The target is a kinesin light chain from Pleosporales, or possibly one domain of it: MLLEVLKKRKQILGEEHPDTISAMNNLANTLGDQGKLDESIAMLKNAYRKITVLLGNYHPHLKVVCANLTRRLLRRFAELFSQTPQDGEEELYQYTLSDFKQIFSSQHTSTILFTKLIADINAKTGLIK

The starting binder is a nanobody (VHH): QVQLVESGGGLVQPGGSLRLSCAASGFTFSDALFAWFRQAPGKEREGVSWLLVSENYITYVDSVKDRFTISRHNANNTVYLQMNMLKPEDTAIYYCAAIVYSPDDLYFTLALYWGQGTQVTVSS

Predicted structure:
């Protein structure tokens, strides 16, 4: 049903119409809830890109899409964590940081999180006290 | 003001159990990715378990899988780590951490917070 709604909105309104983008977000949420994480992330990335180009950086849909995309990216991080050996944790954090930077490009959103996490993990003497 | 306050550490014998608590305040509890980290003497801090509250998704490092259980109590804004079948190698300071979703006007902001830690010592 949600996939058919998206297809119909693409046909009638076009791929770049705000209602088509809203349908993409709703379908991505449903895909994520069904455990189709890669498909959900791909669709949210596409919606994020379209909103920033077409509607601007202050459009209300951007906040919702960012929150959903962040949840799905953190979910993927947690899945990868369970598969990562202990000596590979820093590389996973760096991969996750790179993914956030590539998607959001905002200095305020992605750089603070995993740069600080990596620094805190690597700061051996500051955390023992 | 965001705070994470750990409690429940202590001295136990091998095979024993402890339950750590992390009381959280100053943010919306469901907007967080919680974690337990630990730092053993002479070692770097390492991740133990993660809880993504909004997704109810949980993961563990292999060395504690099937012995440790992360959980939460939403009404009390508290995350727990139940530690069973404890071994001397589990001796460490355990830290609660949270990545908090702090949306601003138009941009999504993430912030990392740490508790002060609680000591767990497993010795015969």
């Amino acid at each position: 049903m949600l996939l058919e709604v998206l297809k119909k909105r693409k046909q009638i309104l076009g791929e770049e119409h705000p209602d088509t983008i809203s349908a993409m977000n709703n379908l991505a949420n449903t895909l994520g809830d069904q455990g189709k994480l890669d498909e959900s992330i791909a669709m949210l990335k596409n919606a994020y890109r379209k909103i920033t180009v077409l509607l601007g950086n202050y459009h209300p849909h951007l906040k919702v899409v960012c929150a959903n995309l962040t949840r799905r990216l953190l979910r993927r991080f947690a899945e990868l964590f369970s598969q990562t050996p202990q000596d590979g944790e820093e590389e996973l954090y760096q991969y996750t940081l790179s993914d956030f930077k590539q998607i959001f490009s905002s200095q305020h959103t992605s750089t603070i999180l995993f740069t600080k996490l990596i620094a805190d993990i690597n700061a051996k003497t500051g955390l023992i006290k | 003001q965001v705070q994470l306050v750990e409690s429940g550490g202590g001295l136990v014998q091998p095979g024993g159990s402890l339950r750590l608590s992390c009381a959280a305040s100053g943010f919306t509890f469901s907007d967080a990715l919680f974690a337990w980290f630990r730092q053993a003497p002479g070692k770097e801090r390492e991740g133990v378990s993660w809880l993504l509250v909004s997704e109810n998704y949980i993961t563990y490092v292999d060395s504690v899988k099937d012995r440790f259980t992360i959980s939460r109590h939403n009404a009390n804004n508290t995350v727990y780590l139940q530690m069973n079948m404890l071994k001397p190698e589990d001796t460490a300071i355990y830290y609660c951490a949270a990545i908090v979703y702090s949306p601003d006007d138009l941009y999504f902001t993430l912030a990392l917070y740490w508790g002060q830690g609680t000591q767990v010592t497993v010795s015969s």

Residues are numbered sequentially along each chain, without an antibody numbering scheme. The site is a largely helical surface on which the target's hydrophobic Leu74, Phe77, Phe81 and Leu117 lie alongside the basic Arg71, Arg72 and Arg75. The nanobody's CDR2 covers much of the stretch from Arg72 to Ser82, while CDR3 reaches Thr70, Arg71, Phe100 and Leu117, among others. All structures and binding outcomes here come from prediction, and none has been measured. Each round modifies the incumbent, the best design so far, and is compared with it.

## Round 1: position 52

The first replacement is leucine 52 to isoleucine in CDR2, where the leucine rests against the target's Leu74 and Arg75. Taken alone, this variant may well bind less tightly than the incumbent, according to the prediction. No reliable placement emerges for it. Since the two side chains are isomers, the position is probably sensitive to shape.

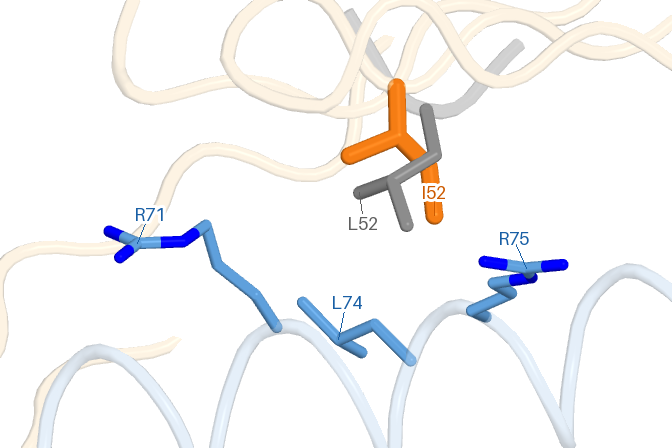
Leucine 52 to isoleucine near Arg71, Leu74 and Arg75, with the old side chain gray, the new one orange and target residues blue. Only one of the repeated predictions is pictured each time, with dashes for its possible hydrogen bonds; the text follows the consensus of the predictions, so the two can differ.

## Round 2: positions 33, 54, 55 and 99

This round combines leucine 33 to arginine, serine 54 to alanine, glutamate 55 to arginine and isoleucine 99 to aspartate. On the target, Leu74 meets the leucine, Arg71 grazes the serine, and Arg72 and Arg75 form salt bridges with the glutamate; the isoleucine has no stable partner. Under these replacements, predicted binding is far worse, and the complex cannot be modelled with confidence. Reversing a charge beside two arginines and bringing charges near hydrophobic surface are both plausible causes, but they cannot be separated.

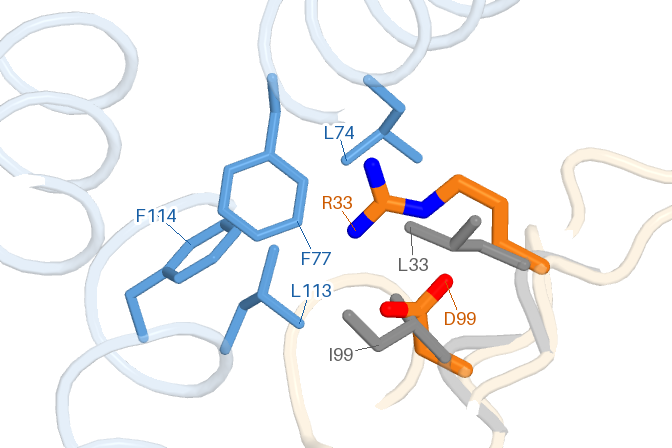
Leucine 33 to arginine and isoleucine 99 to aspartate, laid onto the earlier pose near target Leu74, Phe77, Leu113 and Phe114.

## Round 3: position 101

The replacement is tyrosine 101 to lysine in CDR3, where the ring lies against the target's Arg71 and Leu74. In the presence of lysine, modelled binding appears greatly diminished, with no dependable pose. Lysine presumably gives up the ring's packing while adding positive charge beside an arginine.

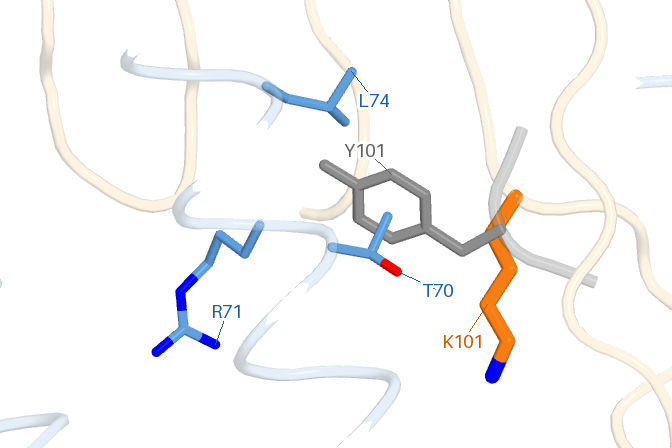
Tyrosine 101 to lysine, with target Thr70, Arg71 and Leu74.

## Round 4: position 55

Glutamate 55 to tyrosine alters the CDR2 residue that pairs with the target's Arg72 and Arg75 while sitting near its like-charged Asp33. The replacement is predicted to be highly unfavorable for binding, and leaves the binder's placement uncertain. The salt bridges are probably worth more than any relief of repulsion from Asp33.

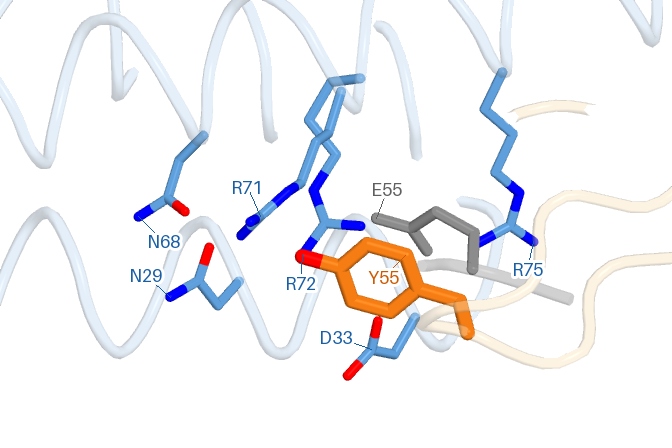
Glutamate 55 to tyrosine among target Asp33, Arg71, Arg72 and Arg75.

## Round 5: position 54

Serine 54 to aspartate changes a CDR2 residue that only brushes the target's Arg71. On its own, the variant is expected to bind about as tightly as the incumbent, which stays in place. The aspartate packs against Arg71 and forms a salt bridge with it, and the binder's Glu55 no longer lies close to the target's Asp33. The new ion pair may only repay the cost of stripping water from its charges.

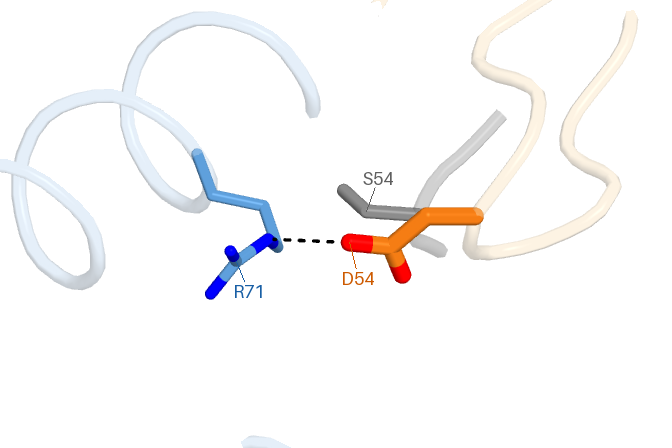
Serine 54 to aspartate beside target Arg71.

## Round 6: position 59

Next comes threonine 59 to tyrosine, at a CDR2 position touching the target's Ala78 and Ser82. With tyrosine, computed binding is worse, and no trustworthy arrangement is found. Such small neighbors suggest a close approach to the helix, with little room for a ring.

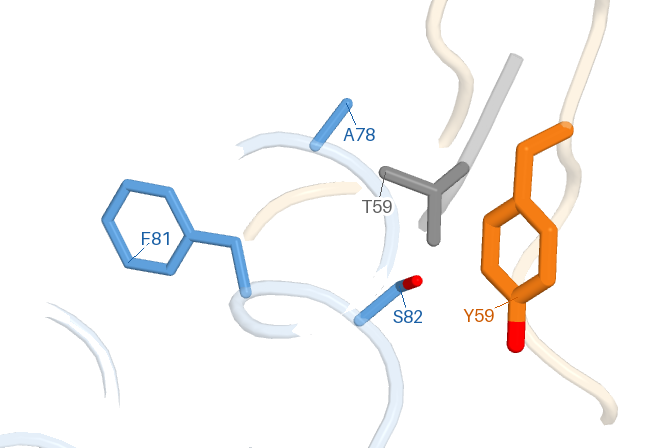
Threonine 59 to tyrosine, with target Ala78, Phe81 and Ser82.

## Round 7: position 110

Leucine 110 to phenylalanine concerns a CDR3 residue whose sole partner is the target's Phe100. In the presence of phenylalanine, predicted binding appears enhanced, and the variant becomes the incumbent. The ring keeps Phe100 and adds the target's Thr70, Leu74, Phe114 and Leu117, apparently filling a hydrophobic pocket that leucine only partly occupies. Elsewhere, the binder's Phe37 takes over from Val61 against the target's Phe81, and the hydrogen bond from binder Trp114 to target Asp120 is lost.

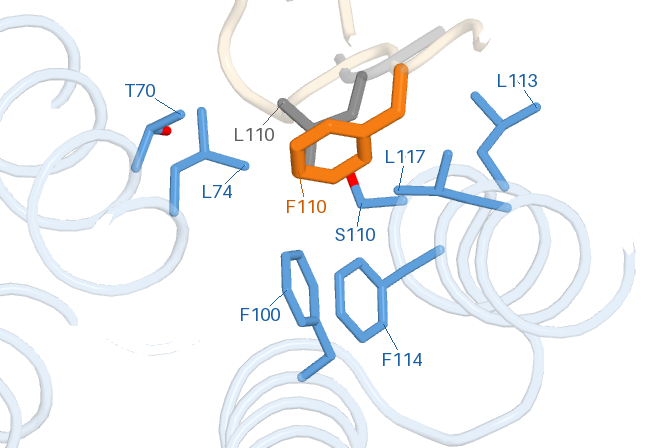
Leucine 110 to phenylalanine among target Thr70, Leu74, Phe100, Phe114 and Leu117.

## Round 8: position 99

Isoleucine 99 to tryptophan enlarges a CDR3 residue that now touches the target's Leu117. The replacement is computed to be strongly unfavorable for binding, and yields no credible pose. Although the surroundings are hydrophobic, the indole probably exceeds the available space.

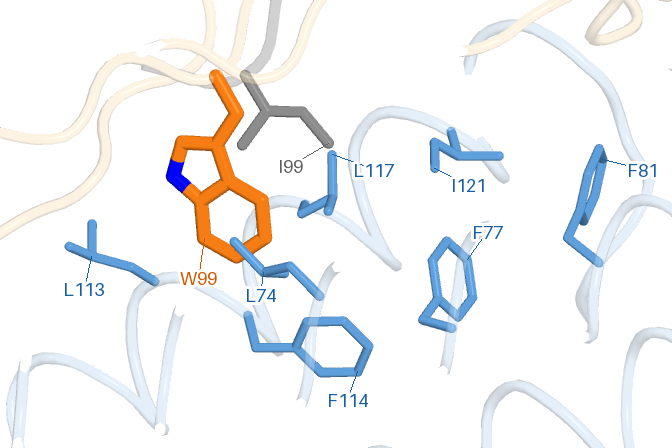
Isoleucine 99 to tryptophan near target Leu74, Phe77, Phe81 and Leu117.

## Round 9: position 112

The replacement is leucine 112 to isoleucine, where CDR3 meets the target's Leu117, Asp120 and Ile121. By itself, this variant may well bind more tightly than the incumbent, the prediction indicates, and it is carried forward. Isoleucine retains Leu117 and Ile121 but leaves Asp120. It may preserve the hydrophobic packing while no longer pressing a nonpolar group against a carboxylate.

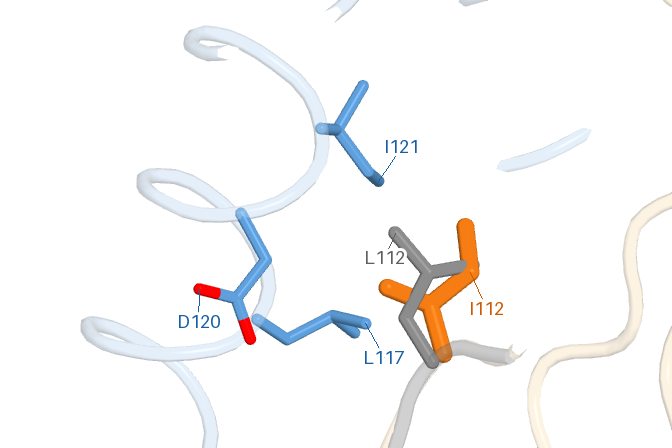
Leucine 112 to isoleucine, with target Leu117, Asp120 and Ile121.

## Round 10: position 57

Tyrosine 57 to valine shortens a CDR2 side chain that spans the target's Arg75, Ala78 and Glu79. Under this replacement, modelled binding is worse. Valine reaches only Arg75, and the binder's Leu33 also loses the target's Leu74. With the rest of the loop unchanged, a few gains nearby seem not to compensate for the lost coverage.

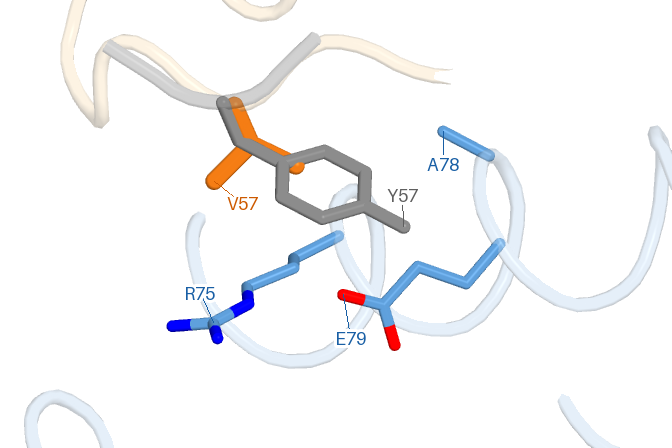
Tyrosine 57 to valine against target Arg75, Ala78 and Glu79.

## Round 11: position 109

Threonine 109 to tryptophan affects a CDR3 residue lying on the target's Leu113. In the presence of tryptophan, computed binding appears diminished. The larger side chain still touches just Leu113, so the contacts do not explain the decline.

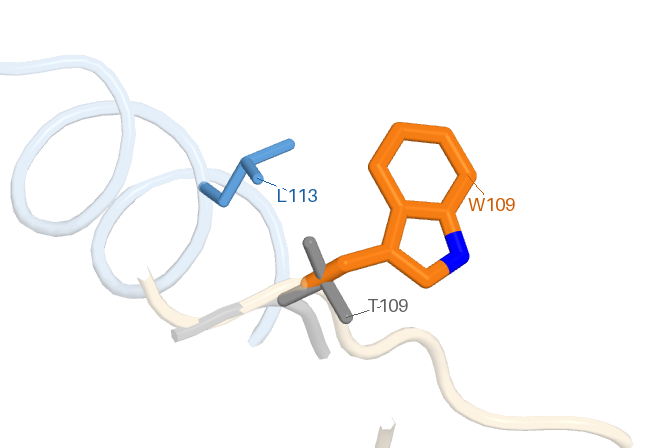
Threonine 109 to tryptophan beside target Leu113.

## Round 12: positions 55, 58, 101 and 112

The replacements are glutamate 55 to aspartate, isoleucine 58 to alanine, tyrosine 101 to tryptophan and isoleucine 112 to serine. The glutamate currently pairs with the target's Arg71, Arg72 and Arg75, and position 58 has no lasting contact. The tyrosine covers the target's Thr70, Arg71 and Leu74, and position 112 its Leu117 and Ile121.

The combination is predicted to be very unfavorable for binding. Aspartate loses Arg71, alanine remains without a partner, tryptophan keeps only Leu74, and serine trades its hydrophobic contacts for a hydrogen bond to the target's Asp120. Thinner packing at several points is a likely cause, though no single replacement can be blamed.

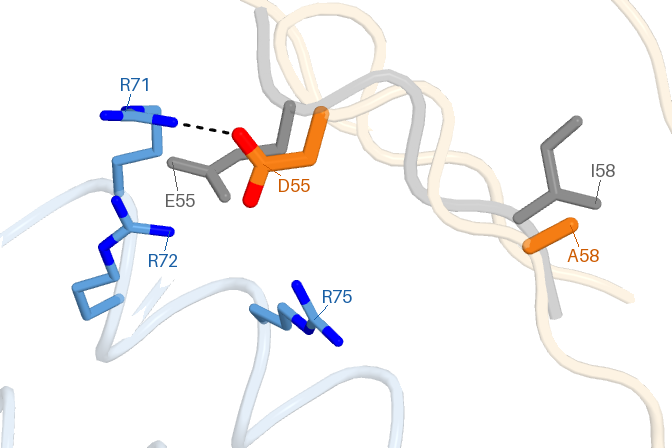
Glutamate 55 to aspartate and isoleucine 58 to alanine, with target Arg71, Arg72 and Arg75.

## Round 13: positions 33, 52, 106 and 107

Here leucine 33 to valine and leucine 52 to glutamate accompany leucine 106 to tyrosine and tyrosine 107 to serine. The first two leucines share the target's Leu74 and touch its Ala78 and Arg75, respectively. The binder's Leu106 packs against target Tyr58, Leu62 and Lys63, with a backbone hydrogen bond to Tyr48, while its Tyr107 rests on target Thr109.

Taken together, these replacements are expected to leave the variant binding far less tightly than the incumbent. The pose shifts, valine loses steady contact, and the new tyrosine and serine merely skim the target. Glutamate gains a salt bridge with Arg75, which seemingly cannot offset the combined loss of packing.

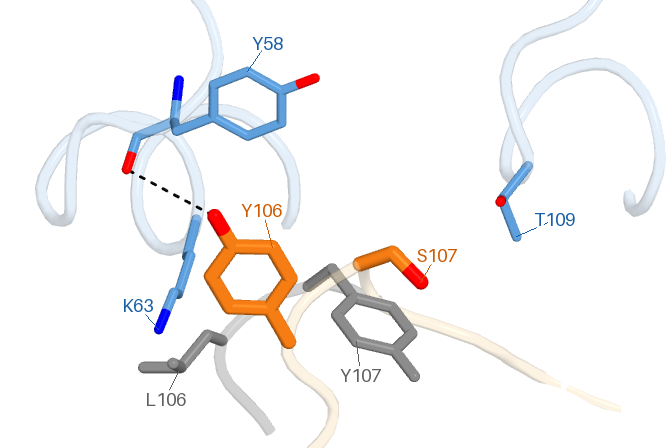
Leucine 106 to tyrosine and tyrosine 107 to serine near target Tyr58, Lys63 and Thr109, with the old binder laid onto the new pose.

## Round 14: position 107

Tyrosine 107 to glutamate changes the CDR3 ring that contacts the target's Thr109. With glutamate, predicted binding is worse. That contact persists, but the binder's Ser54, Ile99 and Phe108 lose the target's Arg71, Phe77 and Leu69, respectively. The ring may help to seat the loop, whereas the carboxylate finds no charged partner.

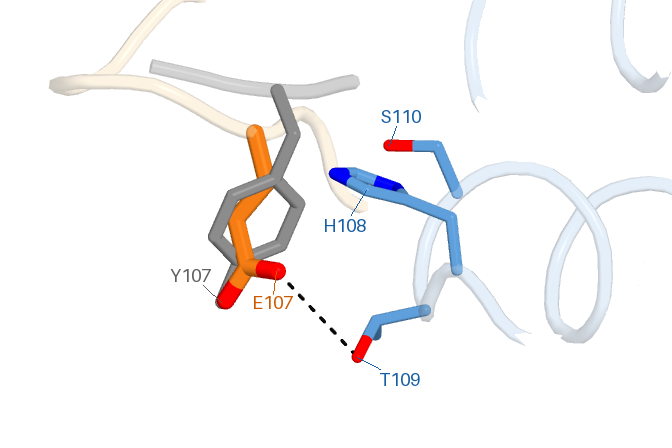
Tyrosine 107 to glutamate near target His108, Thr109 and Ser110.

## Round 15: position 99

Isoleucine 99 to valine removes one carbon from a side chain touching the target's Phe77 and Leu117. In the presence of valine, modelled binding appears diminished. Leu117 is retained and Phe77 lost, while neighboring contacts rearrange. Given the tryptophan result, this space seems to suit a side chain of about isoleucine's size.

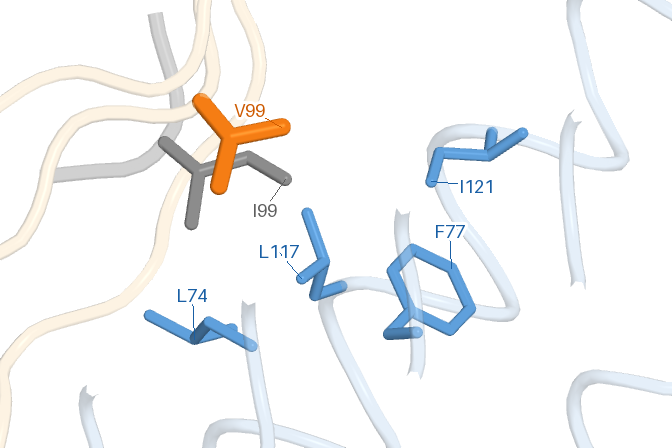
Isoleucine 99 to valine among target Leu74, Phe77, Leu117 and Ile121.

## Round 16: positions 52, 55, 57 and 109

This round joins leucine 52 to valine, glutamate 55 to aspartate, tyrosine 57 to valine and threonine 109 to tryptophan. On the target, the leucine touches Leu74 and Arg75, the glutamate pairs with Arg71, Arg72 and Arg75, the tyrosine spans Arg75, Ala78 and Glu79, and the threonine meets Leu113.

The combination is predicted to be favorable for binding, and it becomes the incumbent. The pose shifts: the binder's Val52 and Asp55 engage the target's Arg75, the latter through a salt bridge, while Val57 meets Glu79 and Trp109 only grazes Leu113. Elsewhere, binder Phe37 gains target Ile121, Trp50 gains Phe77, and the Gly47 backbone forms a hydrogen bond to Glu89, although some other contacts lapse.

Val57 and Trp109 each lowered predicted binding alone, so their effects evidently depend on context. Shortening three CDR2 side chains together may let the nanobody settle differently, but no individual replacement can take the credit.

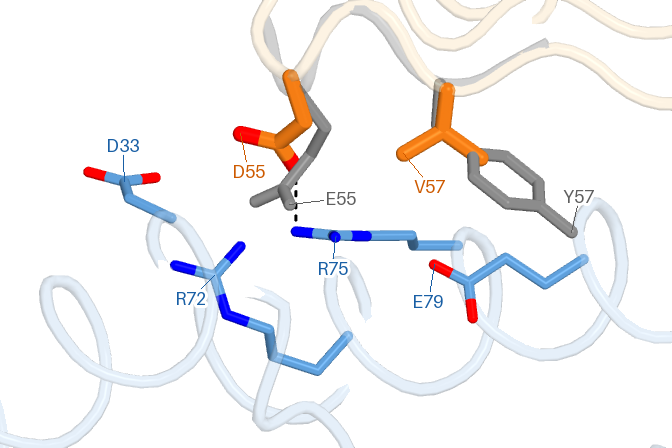
Glutamate 55 to aspartate and tyrosine 57 to valine near target Asp33, Arg72, Arg75 and Glu79, with the old binder laid onto the new pose.

## What the target favors

The best design overall is that of round 16, which adds its replacements to Phe110 and Ile112. It is predicted to bind far better than the starting nanobody, with a confidently modelled interface.

Its sequence is: QVQLVESGGGLVQPGGSLRLSCAASGFTFSDALFAWFRQAPGKEREGVSWLVVSDNVITYVDSVKDRFTISRHNANNTVYLQMNMLKPEDTAIYYCAAIVYSPDDLYFWFAIYWGQGTQVTVSS

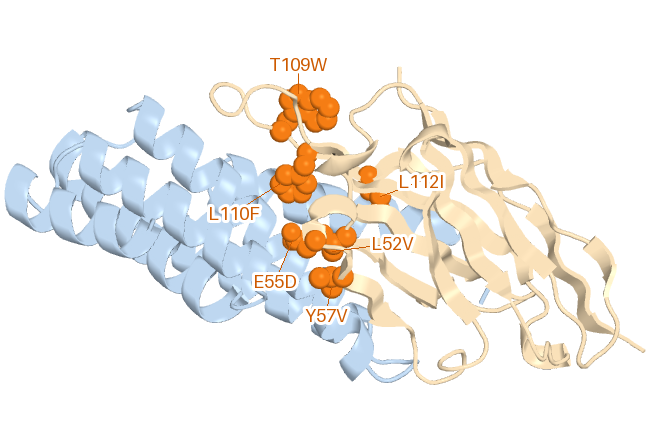
The whole final complex, with the target pale blue, the binder pale orange and side chains that differ from the start as orange spheres.

The predictions favor closely fitted hydrophobic residues in CDR3: phenylalanine at 110 among the target's Thr70, Leu74, Phe114 and Leu117, isoleucine at 112 against Leu117 and Ile121, and isoleucine at 99 on Leu117. They also favor keeping tyrosine at 107 and at 101, where it lies across the target's Arg71 and Leu74. In CDR2 they favor an acidic residue at 55, paired with the target's Arg75, and a compact threonine at 59. The valines at 52 and 57, like tryptophan at 109, are supported only as part of the final combination, in which the framework also engages the target's Glu89, Ile121, Lys124 and Thr125.

The predictions discourage positive charge facing the target's arginines, loss of the acid at binder position 55, bulky rings at 59 or 99, and shortening of Ile99. Added salt bridges or hydrogen bonds bring no clear predicted gain by themselves, and appear to be poor substitutes for hydrophobic packing.